Target, an Imm33-like domain-containing protein from Clostridium: MWVQLEQGILLNKLNLDGEMISFQDKIICTKGVLELDNIYLERNKQHEKGDSGWYIGPVDESIANNELEAYYAYQLIKIRPSIIQTLALPSGYMAIFNKDKVVAILDDNDIDI

Starting binder, a nanobody: QVQLAESGGGLVQAGGSLRLSCAASGRTSSLRLMGWFRQAPGKERDFVAGIHLRLGTTYYADSVKGRFTITRDNYKNTLYLQMDSLKPEDTAVYYCKGESVEGLSTEPDNVWGQGTLVTVSS

Co-folded model of the target and the binder:
Amino acid sequence: MWVQLEQGILLNKLNLDGEMISFQDKIICTKGVLELDNIYLERNKQHEKGDSGWYIGPVDESIANNELEAYYAYQLIKIRPSIIQTLALPSGYMAIFNKDKVVAILDDNDIDI
Amino acid sequence: QVQLAESGGGLVQAGGSLRLSCAASGRTSSLRLMGWFRQAPGKERDFVAGIHLRLGTTYYADSVKGRFTITRDNYKNTLYLQMDSLKPEDTAVYYCKGESVEGLSTEPDNVWGQGTLVTVSS
Repeated sequence: MWVQLEQGILLNKLNLDGEMISFQDKIICTKGVLELDNIYLERNKQHEKGDSGWYIGPVDESIANNELEAYYAYQLIKIRPSIIQTLALPSGYMAIFNKDKVVAILDDNDIDI
Repeated sequence: QVQLAESGGGLVQAGGSLRLSCAASGRTSSLRLMGWFRQAPGKERDFVAGIHLRLGTTYYADSVKGRFTITRDNYKNTLYLQMDSLKPEDTAVYYCKGESVEGLSTEPDNVWGQGTLVTVSS
């Protein structure tokens, strides 16, 4: 499946073991964020079953836009498939996108890798 | 739980400067975003400036862009607002805000400070 291939390519490039999510796990997003070019994905250090730990927010927009939505991972695959490559990154990691390109990844110590 | 305490408000003449501080204590590792809001008499609380604590990305209301600067001292868990070229229109109570999102809640957990008064005289 292309999901596992895309995740494997990034994980191998970074020399990381992955933390897989289920397609039935939920991801929290700022409302409207999936239409924006510059977004970040941040994975909570601790999360429970059914919660992927991922939060998606805007890089360039004001925090005044604080409405949040929950999506199943399978819904996000349809809407913005490019994020799939980063969803197996370990807890505490962050990924930054410009459009469909990963432009930065931070580990759980905020070090750009 | 997180507590926020603002300081640095006061009286200043137009064209002057002030620096506000917001000390964060408690479970500060749960915070994702911090920012400043202000409330003038008879008005709603308006956004001034914000920062994403991991990314360092800053956001400003149009009315303060170029005049105000938000920064954070990671060592002290302290948020600053440097306010330059102050105008009488900047007169307000300034509030520090912290925000976190935990679990699957679509309602952000907001914490507010008690506010610090800034008065800009003409």

The site spans several target strands and their neighbouring loops. It offers acidic residues (Glu42, Glu61, Asp110) alongside aromatic and hydrophobic ones (Tyr40, Tyr55, Ile63, Leu68, Met94, Ile96). The nanobody meets it with its three binding loops, CDR1 to CDR3, and part of its framework.

All structures here are computer models, and every effect on binding is predicted from them, not measured. Numbering runs sequentially along each chain and follows no antibody scheme. Each round edits the best design so far, called the reference, and is compared with it.

## Round 1

Would the nanobody bind better or worse after L33A + T106S? Neither: predicted binding is similar, so the starting design remains the reference.

In CDR1, alanine still reaches target Ile63, as Leu33 does. In CDR3, Thr106 rests against target Leu68 and Glu69, while serine instead makes a main-chain hydrogen bond with Leu68. Both smaller side chains seem tolerated.

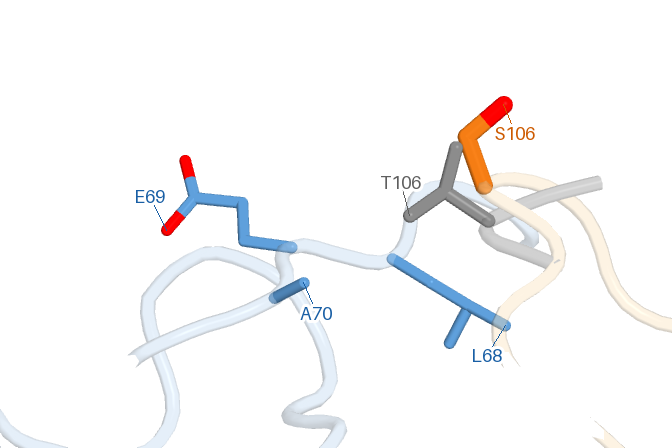
T106S beside target Leu68, Glu69 and Ala70, with the old side chain gray, the new one orange and target residues blue. The close-ups each come from a single predicted structure, whose polar contacts are dashed; only those that persist from model to model count as bonds in the text.

## Round 2

Does H52N + T57N + T106I raise binding? It doesn't; computed binding is flat, and the reference stays.

In CDR2, Asn52 gives up histidine's hydrogen bond and packing with target Tyr40, while position 57 still only grazes target Val59. Binder Ile106 keeps threonine's partners. New contacts from binder Phe37 and Lys97 around target Ile63 may offset the loss.

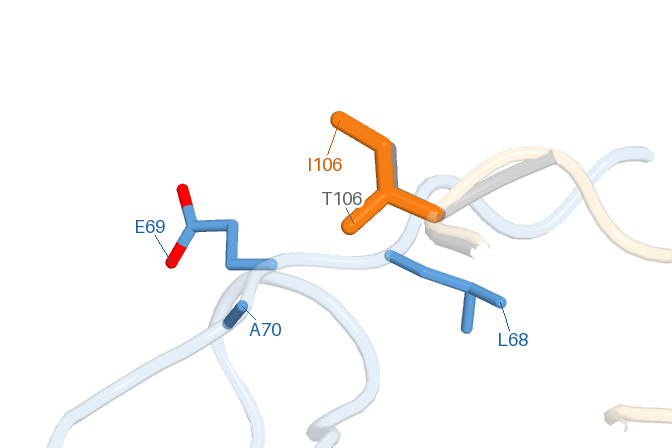
T106I beside target Leu68, Glu69 and Ala70.

## Round 3

Does L33I + R54S reduce affinity for the target? Yes, predicted affinity falls sharply, and the edits are dropped.

In the reference, CDR2's Arg54 forms salt bridges with target Glu42 and Asp110, hydrogen-bonds to the backbone of Gly92 and Asp107, and lies against Met94. Serine has neither the charge nor the reach for this. That is a plausible cause, but the variant has no reliable modelled placement, and the change at binder Leu33 may contribute.

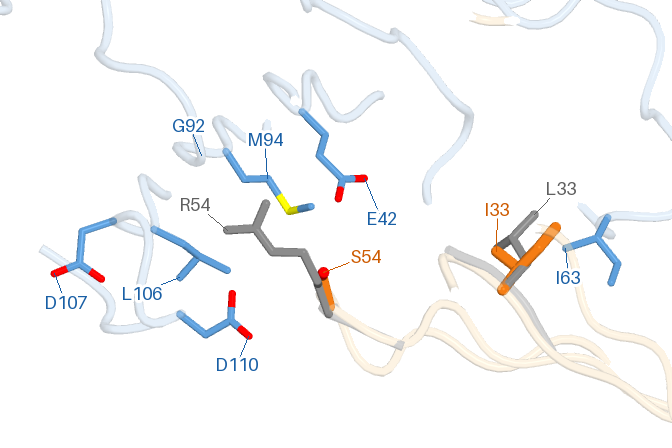
L33I + R54S laid onto the reference pose, near target Glu42, Ile63, Met94 and Asp110.

## Round 4

Would E102Y + P108R be worth keeping? Yes, predicted binding improves, and this becomes the reference.

Both edits lie in CDR3. Pro108 touches only target Leu68; arginine keeps that contact and adds hydrogen bonds to target Thr30 and the backbone of Asn65 and Asn66. Binder Glu102 has no steady partner, and tyrosine just brushes target Asn44 and Gln46. Each edit makes the binder's charge more positive, which may suit this acidic site.

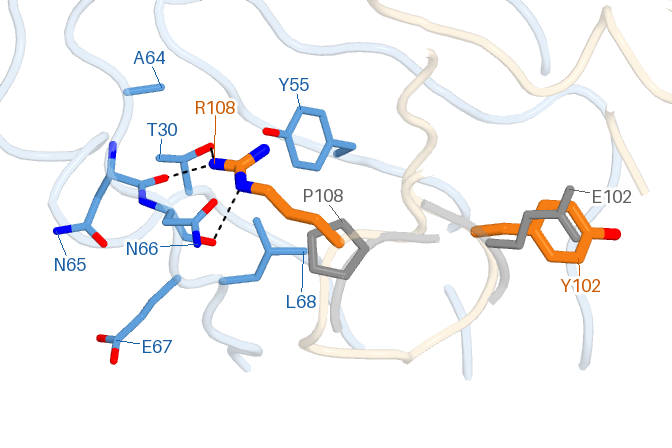
E102Y + P108R, with target Thr30, Asn65, Asn66 and Leu68.

## Round 5

Is binding better or worse after H52N + R108P? Neither, it is expected to be similar, and the reference stands.

Binder Asn52 keeps a hydrogen bond to target Tyr40 but loses histidine's packing. Proline at 108 retains only the contact with target Leu68, while binder Leu33 and Phe37 gain packing against target Ile63. The hydrogen bonds of Arg108 therefore look dispensable in this setting.

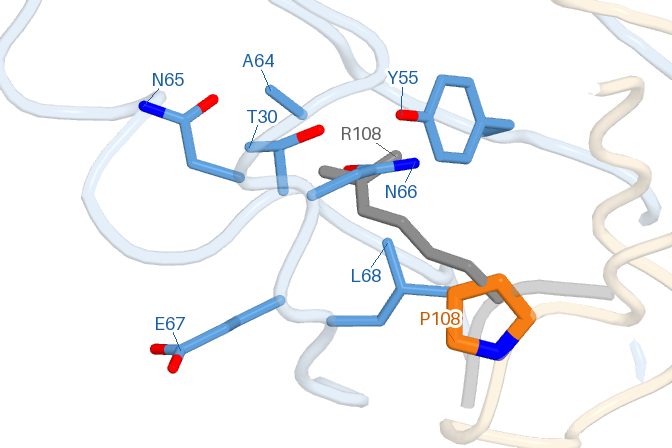
R108P near target Thr30, Asn66 and Leu68.

## Round 6

Can R32P + R108N raise binding? No, it greatly lowers predicted binding, and neither edit is kept.

In the reference, CDR1's Arg32 lies against target Tyr55, and binder Arg108 reaches target Thr30 and Asn66. The variant finds no dependable pose. Since round 5 tolerates losing Arg108, suspicion falls on Pro32, whose ring restricts the backbone and could distort CDR1.

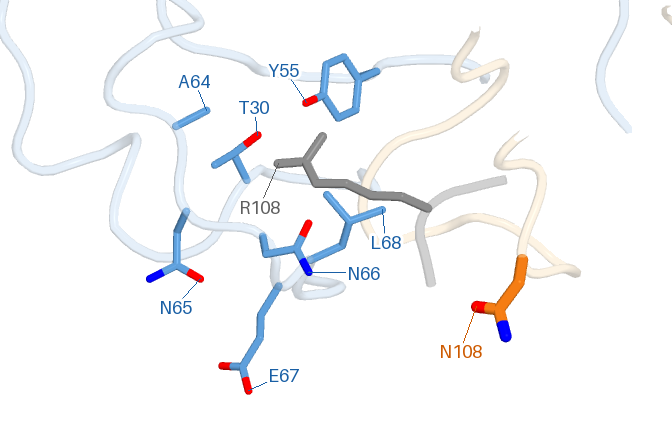
R108N laid onto the reference pose, near target Thr30, Asn66 and Leu68.

## Round 7

Does G103K + R108Q reduce affinity? Yes, computed affinity drops steeply, so the reference is unchanged.

CDR3's Gly103 sits just within reach of target Ile28, Asn44 and Asp51. Lysine may crowd that space or disfavour a turn that glycine allows, while glutamine removes the charge of binder Arg108. With no trustworthy model of the complex, these explanations remain guesses.

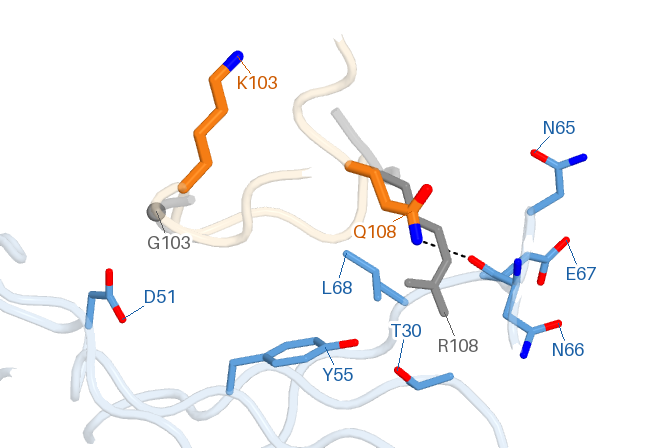
G103K + R108Q, with target Thr30, Asp51, Asn66 and Leu68.

## Round 8

If R32L + L33N were adopted, would it help? Not especially; modelled binding barely changes, and the pair is set aside.

In CDR1, Leu32 leans on target Tyr55 as arginine does, and Asn33 adds a hydrogen bond to the existing contact with target Glu61. Binder Thr106 trades packing for a backbone hydrogen bond. At this stage, position 32 apparently needs no charge.

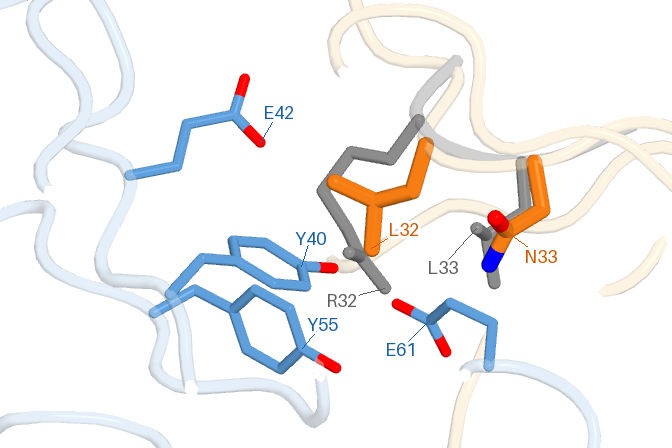
R32L + L33N near target Tyr55 and Glu61.

## Round 9

Would the nanobody bind better or worse after R54P + L104R? Far worse, by prediction, so the reference holds.

Proline cannot supply binder Arg54's salt bridges to target Glu42 and Asp110. In CDR3, Leu104 touches target Lys26 and Asp51, so an arginine there would face both like and opposite charges. No convincing pose emerges, but the result echoes the earlier loss of Arg54.

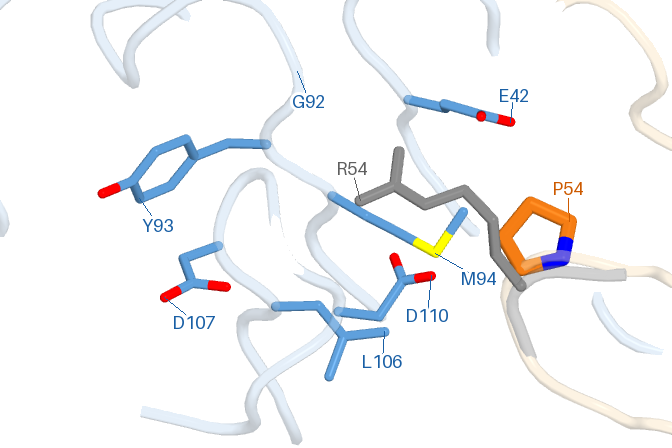
R54P laid onto the reference pose, among target Glu42, Met94 and Asp110.

## Round 10

Does Y102S + R108P raise binding? It doesn't; it lowers predicted binding and is discarded.

Binder Pro108 again keeps only target Leu68. Ser102 skims target Ile28 and Asp51, whereas tyrosine skims Asn44 and Gln46. Because R108P is tolerated in round 5, Tyr102 may be the more valuable residue, although its faint contacts do not explain why.

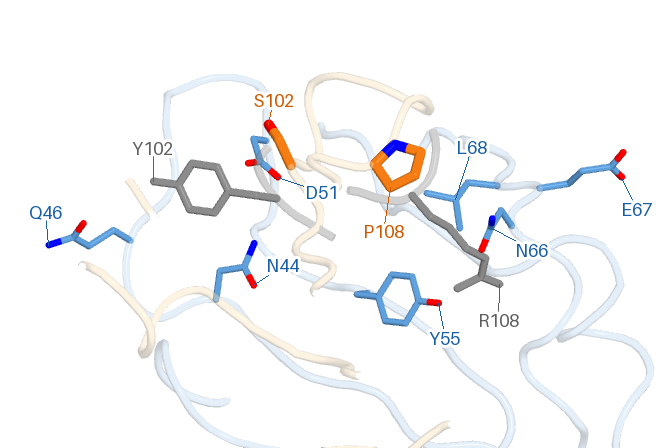
Y102S + R108P, with target Asn44, Gln46, Asp51 and Leu68.

## Round 11

Does R54D + L55F reduce affinity? Yes, a large decrease is predicted, and the reference stays.

Aspartate at binder position 54 would face target Glu42 and Asp110, probably turning attraction into repulsion. Its neighbour Leu55 nestles against target Tyr40, Met94 and Ile96, where phenylalanine may be too bulky. The variant cannot be placed reliably, and either edit could contribute.

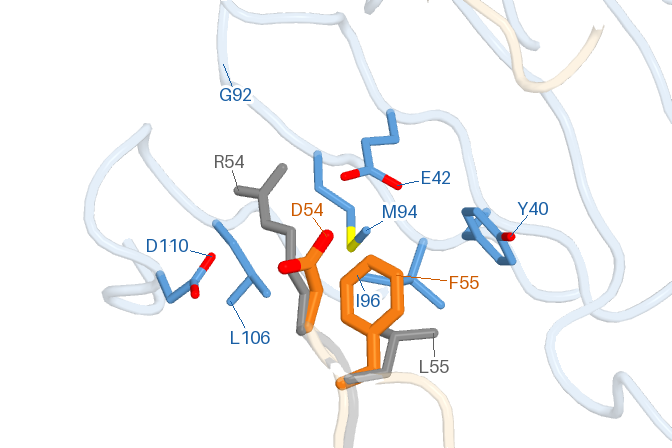
R54D + L55F laid onto the reference pose, near target Tyr40, Glu42, Met94 and Asp110.

## Round 12

Would Y59N + S105T be worth adopting? Yes, computed binding improves, making this the new reference.

CDR2's Tyr59 rests on target Glu61 and Ser62. The smaller asparagine stays against Ser62 and hydrogen-bonds to the backbone of target Asp60 and Glu61, a natural role for an amide. Binder Leu33 and Phe37 also gain contact with target Ile63. CDR3's position 105 remains peripheral, so Asn59 is the likelier contributor, though it is not tested alone.

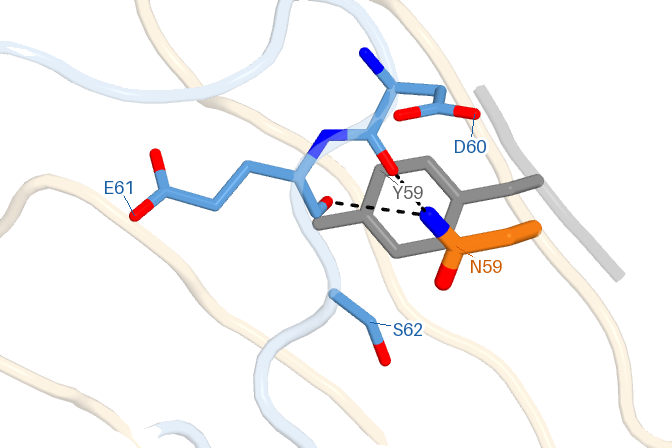
Y59N beside target Asp60, Glu61 and Ser62.

## Round 13

Is binding better or worse after G35L + N59D? Much worse in the prediction, and both edits are dropped.

Binder Asp59 bonds to target Ser62 and Ile63 instead of Asp60 and Glu61, whose negative charges may repel it. In CDR1, Leu35 presses on target Ile63, which glycine hardly reaches, while binder Phe37 loses its contact there. Added bulk may be displacing useful packing.

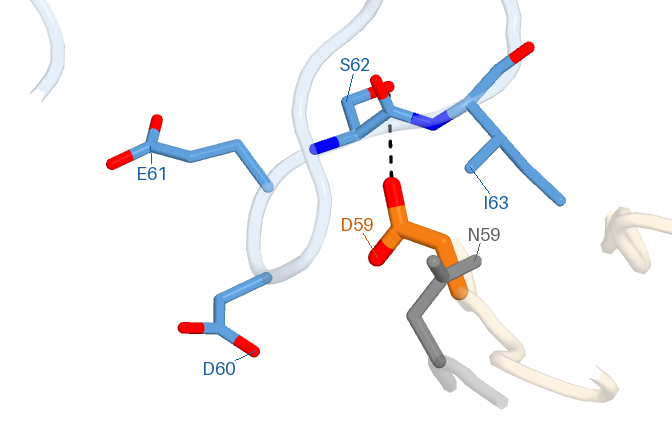
N59D beside target Asp60, Glu61, Ser62 and Ile63.

## Round 14

Can S100D + V101K + N110T raise binding? It can, according to the prediction, and all three CDR3 edits enter the reference.

Val101 only grazes target Asn44 and Tyr55. Lysine reaches target Glu42 to form a salt bridge, and its backbone hydrogen-bonds to Asn44, against which binder Tyr102 now settles. Binder positions 100 and 110 have no steady contacts before or after. The contacts point to Lys101, though the other edits could shape the loop.

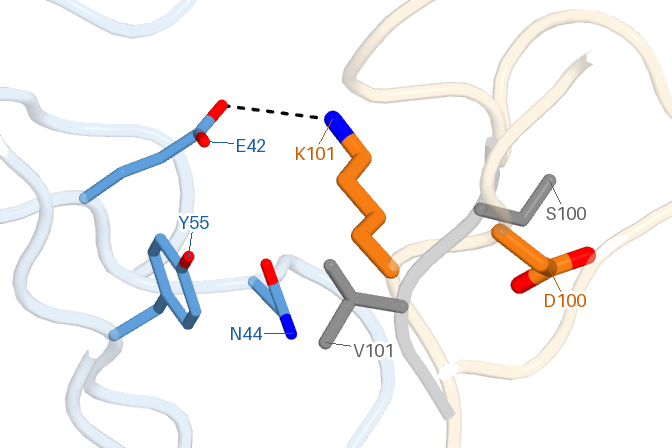
S100D + V101K near target Glu42, Asn44 and Tyr55.

## Round 15

Does R32K + L33I reduce affinity? Yes, modelled affinity falls a long way, and the reference is retained.

Binder Lys32 preserves arginine's salt bridge to target Glu42 but not its packing on Tyr55, while binder Ile33 keeps leucine's partners. Farther off, binder Lys101 loses its bonds to target Glu42 and Asn44. Even conservative changes in CDR1 can apparently unsettle CDR3.

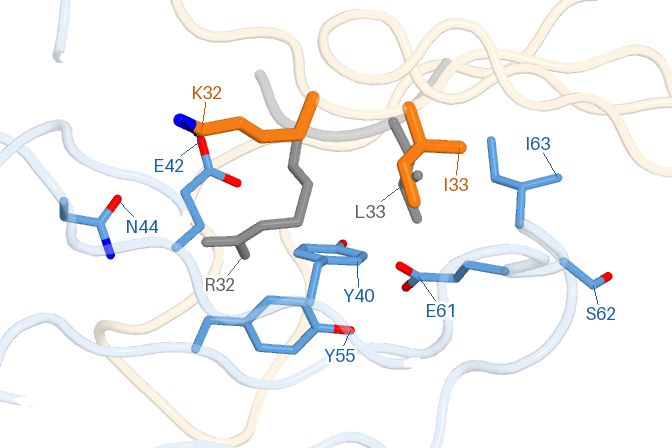
R32K + L33I near target Glu42, Tyr55, Glu61 and Ile63.

## Round 16

Would E99G + K101I be worth keeping? No, predicted binding declines severely, so neither edit is carried forward.

In CDR3, Gly99 loses glutamate's contact with target Ile63. Ile101 cannot form lysine's salt bridge to target Glu42 and instead lies against Tyr55 and Leu68. The binder shifts its pose, and the new hydrophobic contacts do not seem to repay the losses.

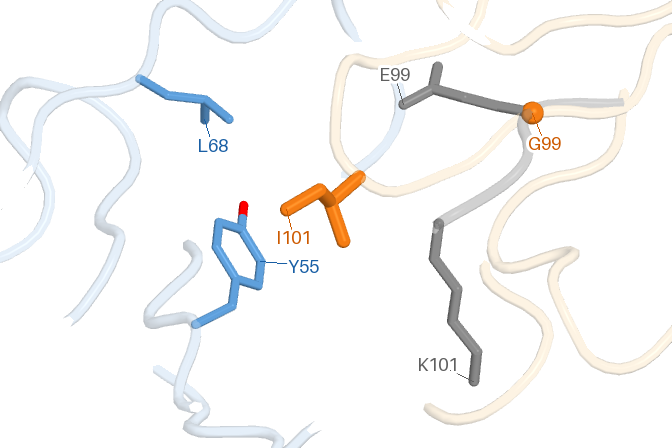
E99G + K101I near target Tyr55 and Leu68, with the old binder laid onto the new pose.

## Round 17

Would the nanobody bind better or worse after R32V + G50I? It is expected to bind far worse, and the reference stands.

Valine cannot reproduce binder Arg32's salt bridge to target Glu42 and may fall short of Tyr55. CDR2's Gly50 lies close to target Ile63, where isoleucine could clash. No reliable pose is available to distinguish these possibilities.

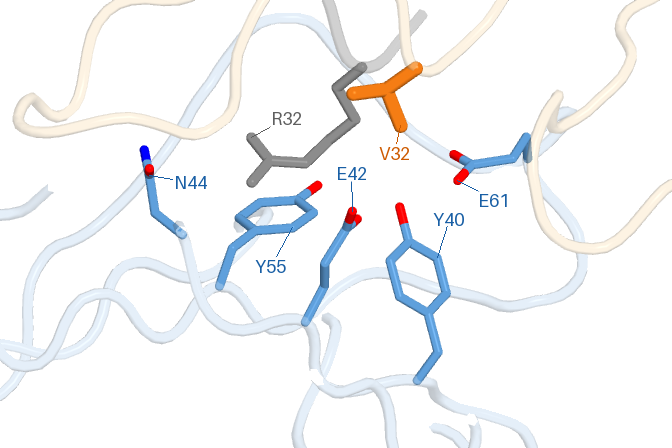
R32V near target Tyr40, Glu42 and Tyr55.

## What the target wants

The best design is the reference from round 14, carrying Y59N + S100D + V101K + E102Y + S105T + P108R + N110T. It is predicted to bind far better than the start, with a confidently modelled interface.

Final sequence: QVQLAESGGGLVQAGGSLRLSCAASGRTSSLRLMGWFRQAPGKERDFVAGIHLRLGTTNYADSVKGRFTITRDNYKNTLYLQMDSLKPEDTAVYYCKGEDKYGLTTERDTVWGQGTLVTVSS

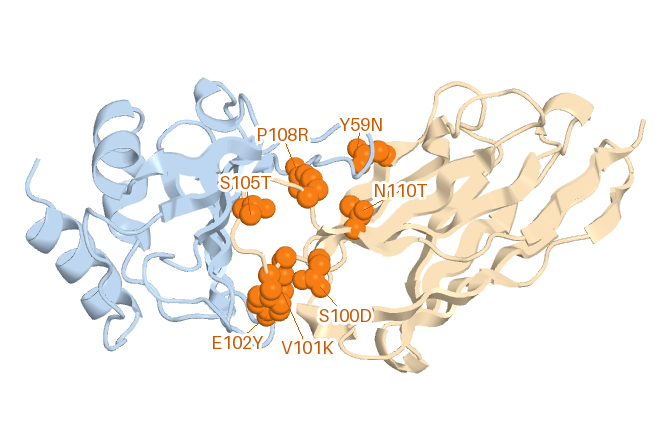
The final complex, with the target pale blue, the binder pale orange and side chains that differ from the start as orange spheres.

The predictions favor long, positive side chains facing the target's acids. Binder Arg54 bridges target Glu42 and Asp110, and every variant replacing it fares far worse, though always with a second edit. Binder Arg32 and Lys101 also converge on target Glu42. Leucine is tolerated at position 32 before Lys101 arrives, suggesting that packing against target Tyr55 matters there too. Binder Arg108 reaches target Glu61 in the final model, but appears replaceable in an earlier setting.

Around these charges, the models favor hydrophobic packing: binder Leu55 against target Tyr40, Met94 and Ile96, and binder Leu33, Phe37 and Phe47 around target Ile63. They also favor a neutral amide at binder position 59 and tyrosine at 102, while positions 52 and 106 appear more forgiving.

The predictions argue against acidic residues at binder positions 54 and 59, proline at 32 or 54, isoleucine at 33 or 101, and bulky replacements for Gly35, Gly50 and Gly103. Each of these warnings is an inference from edits made in combination.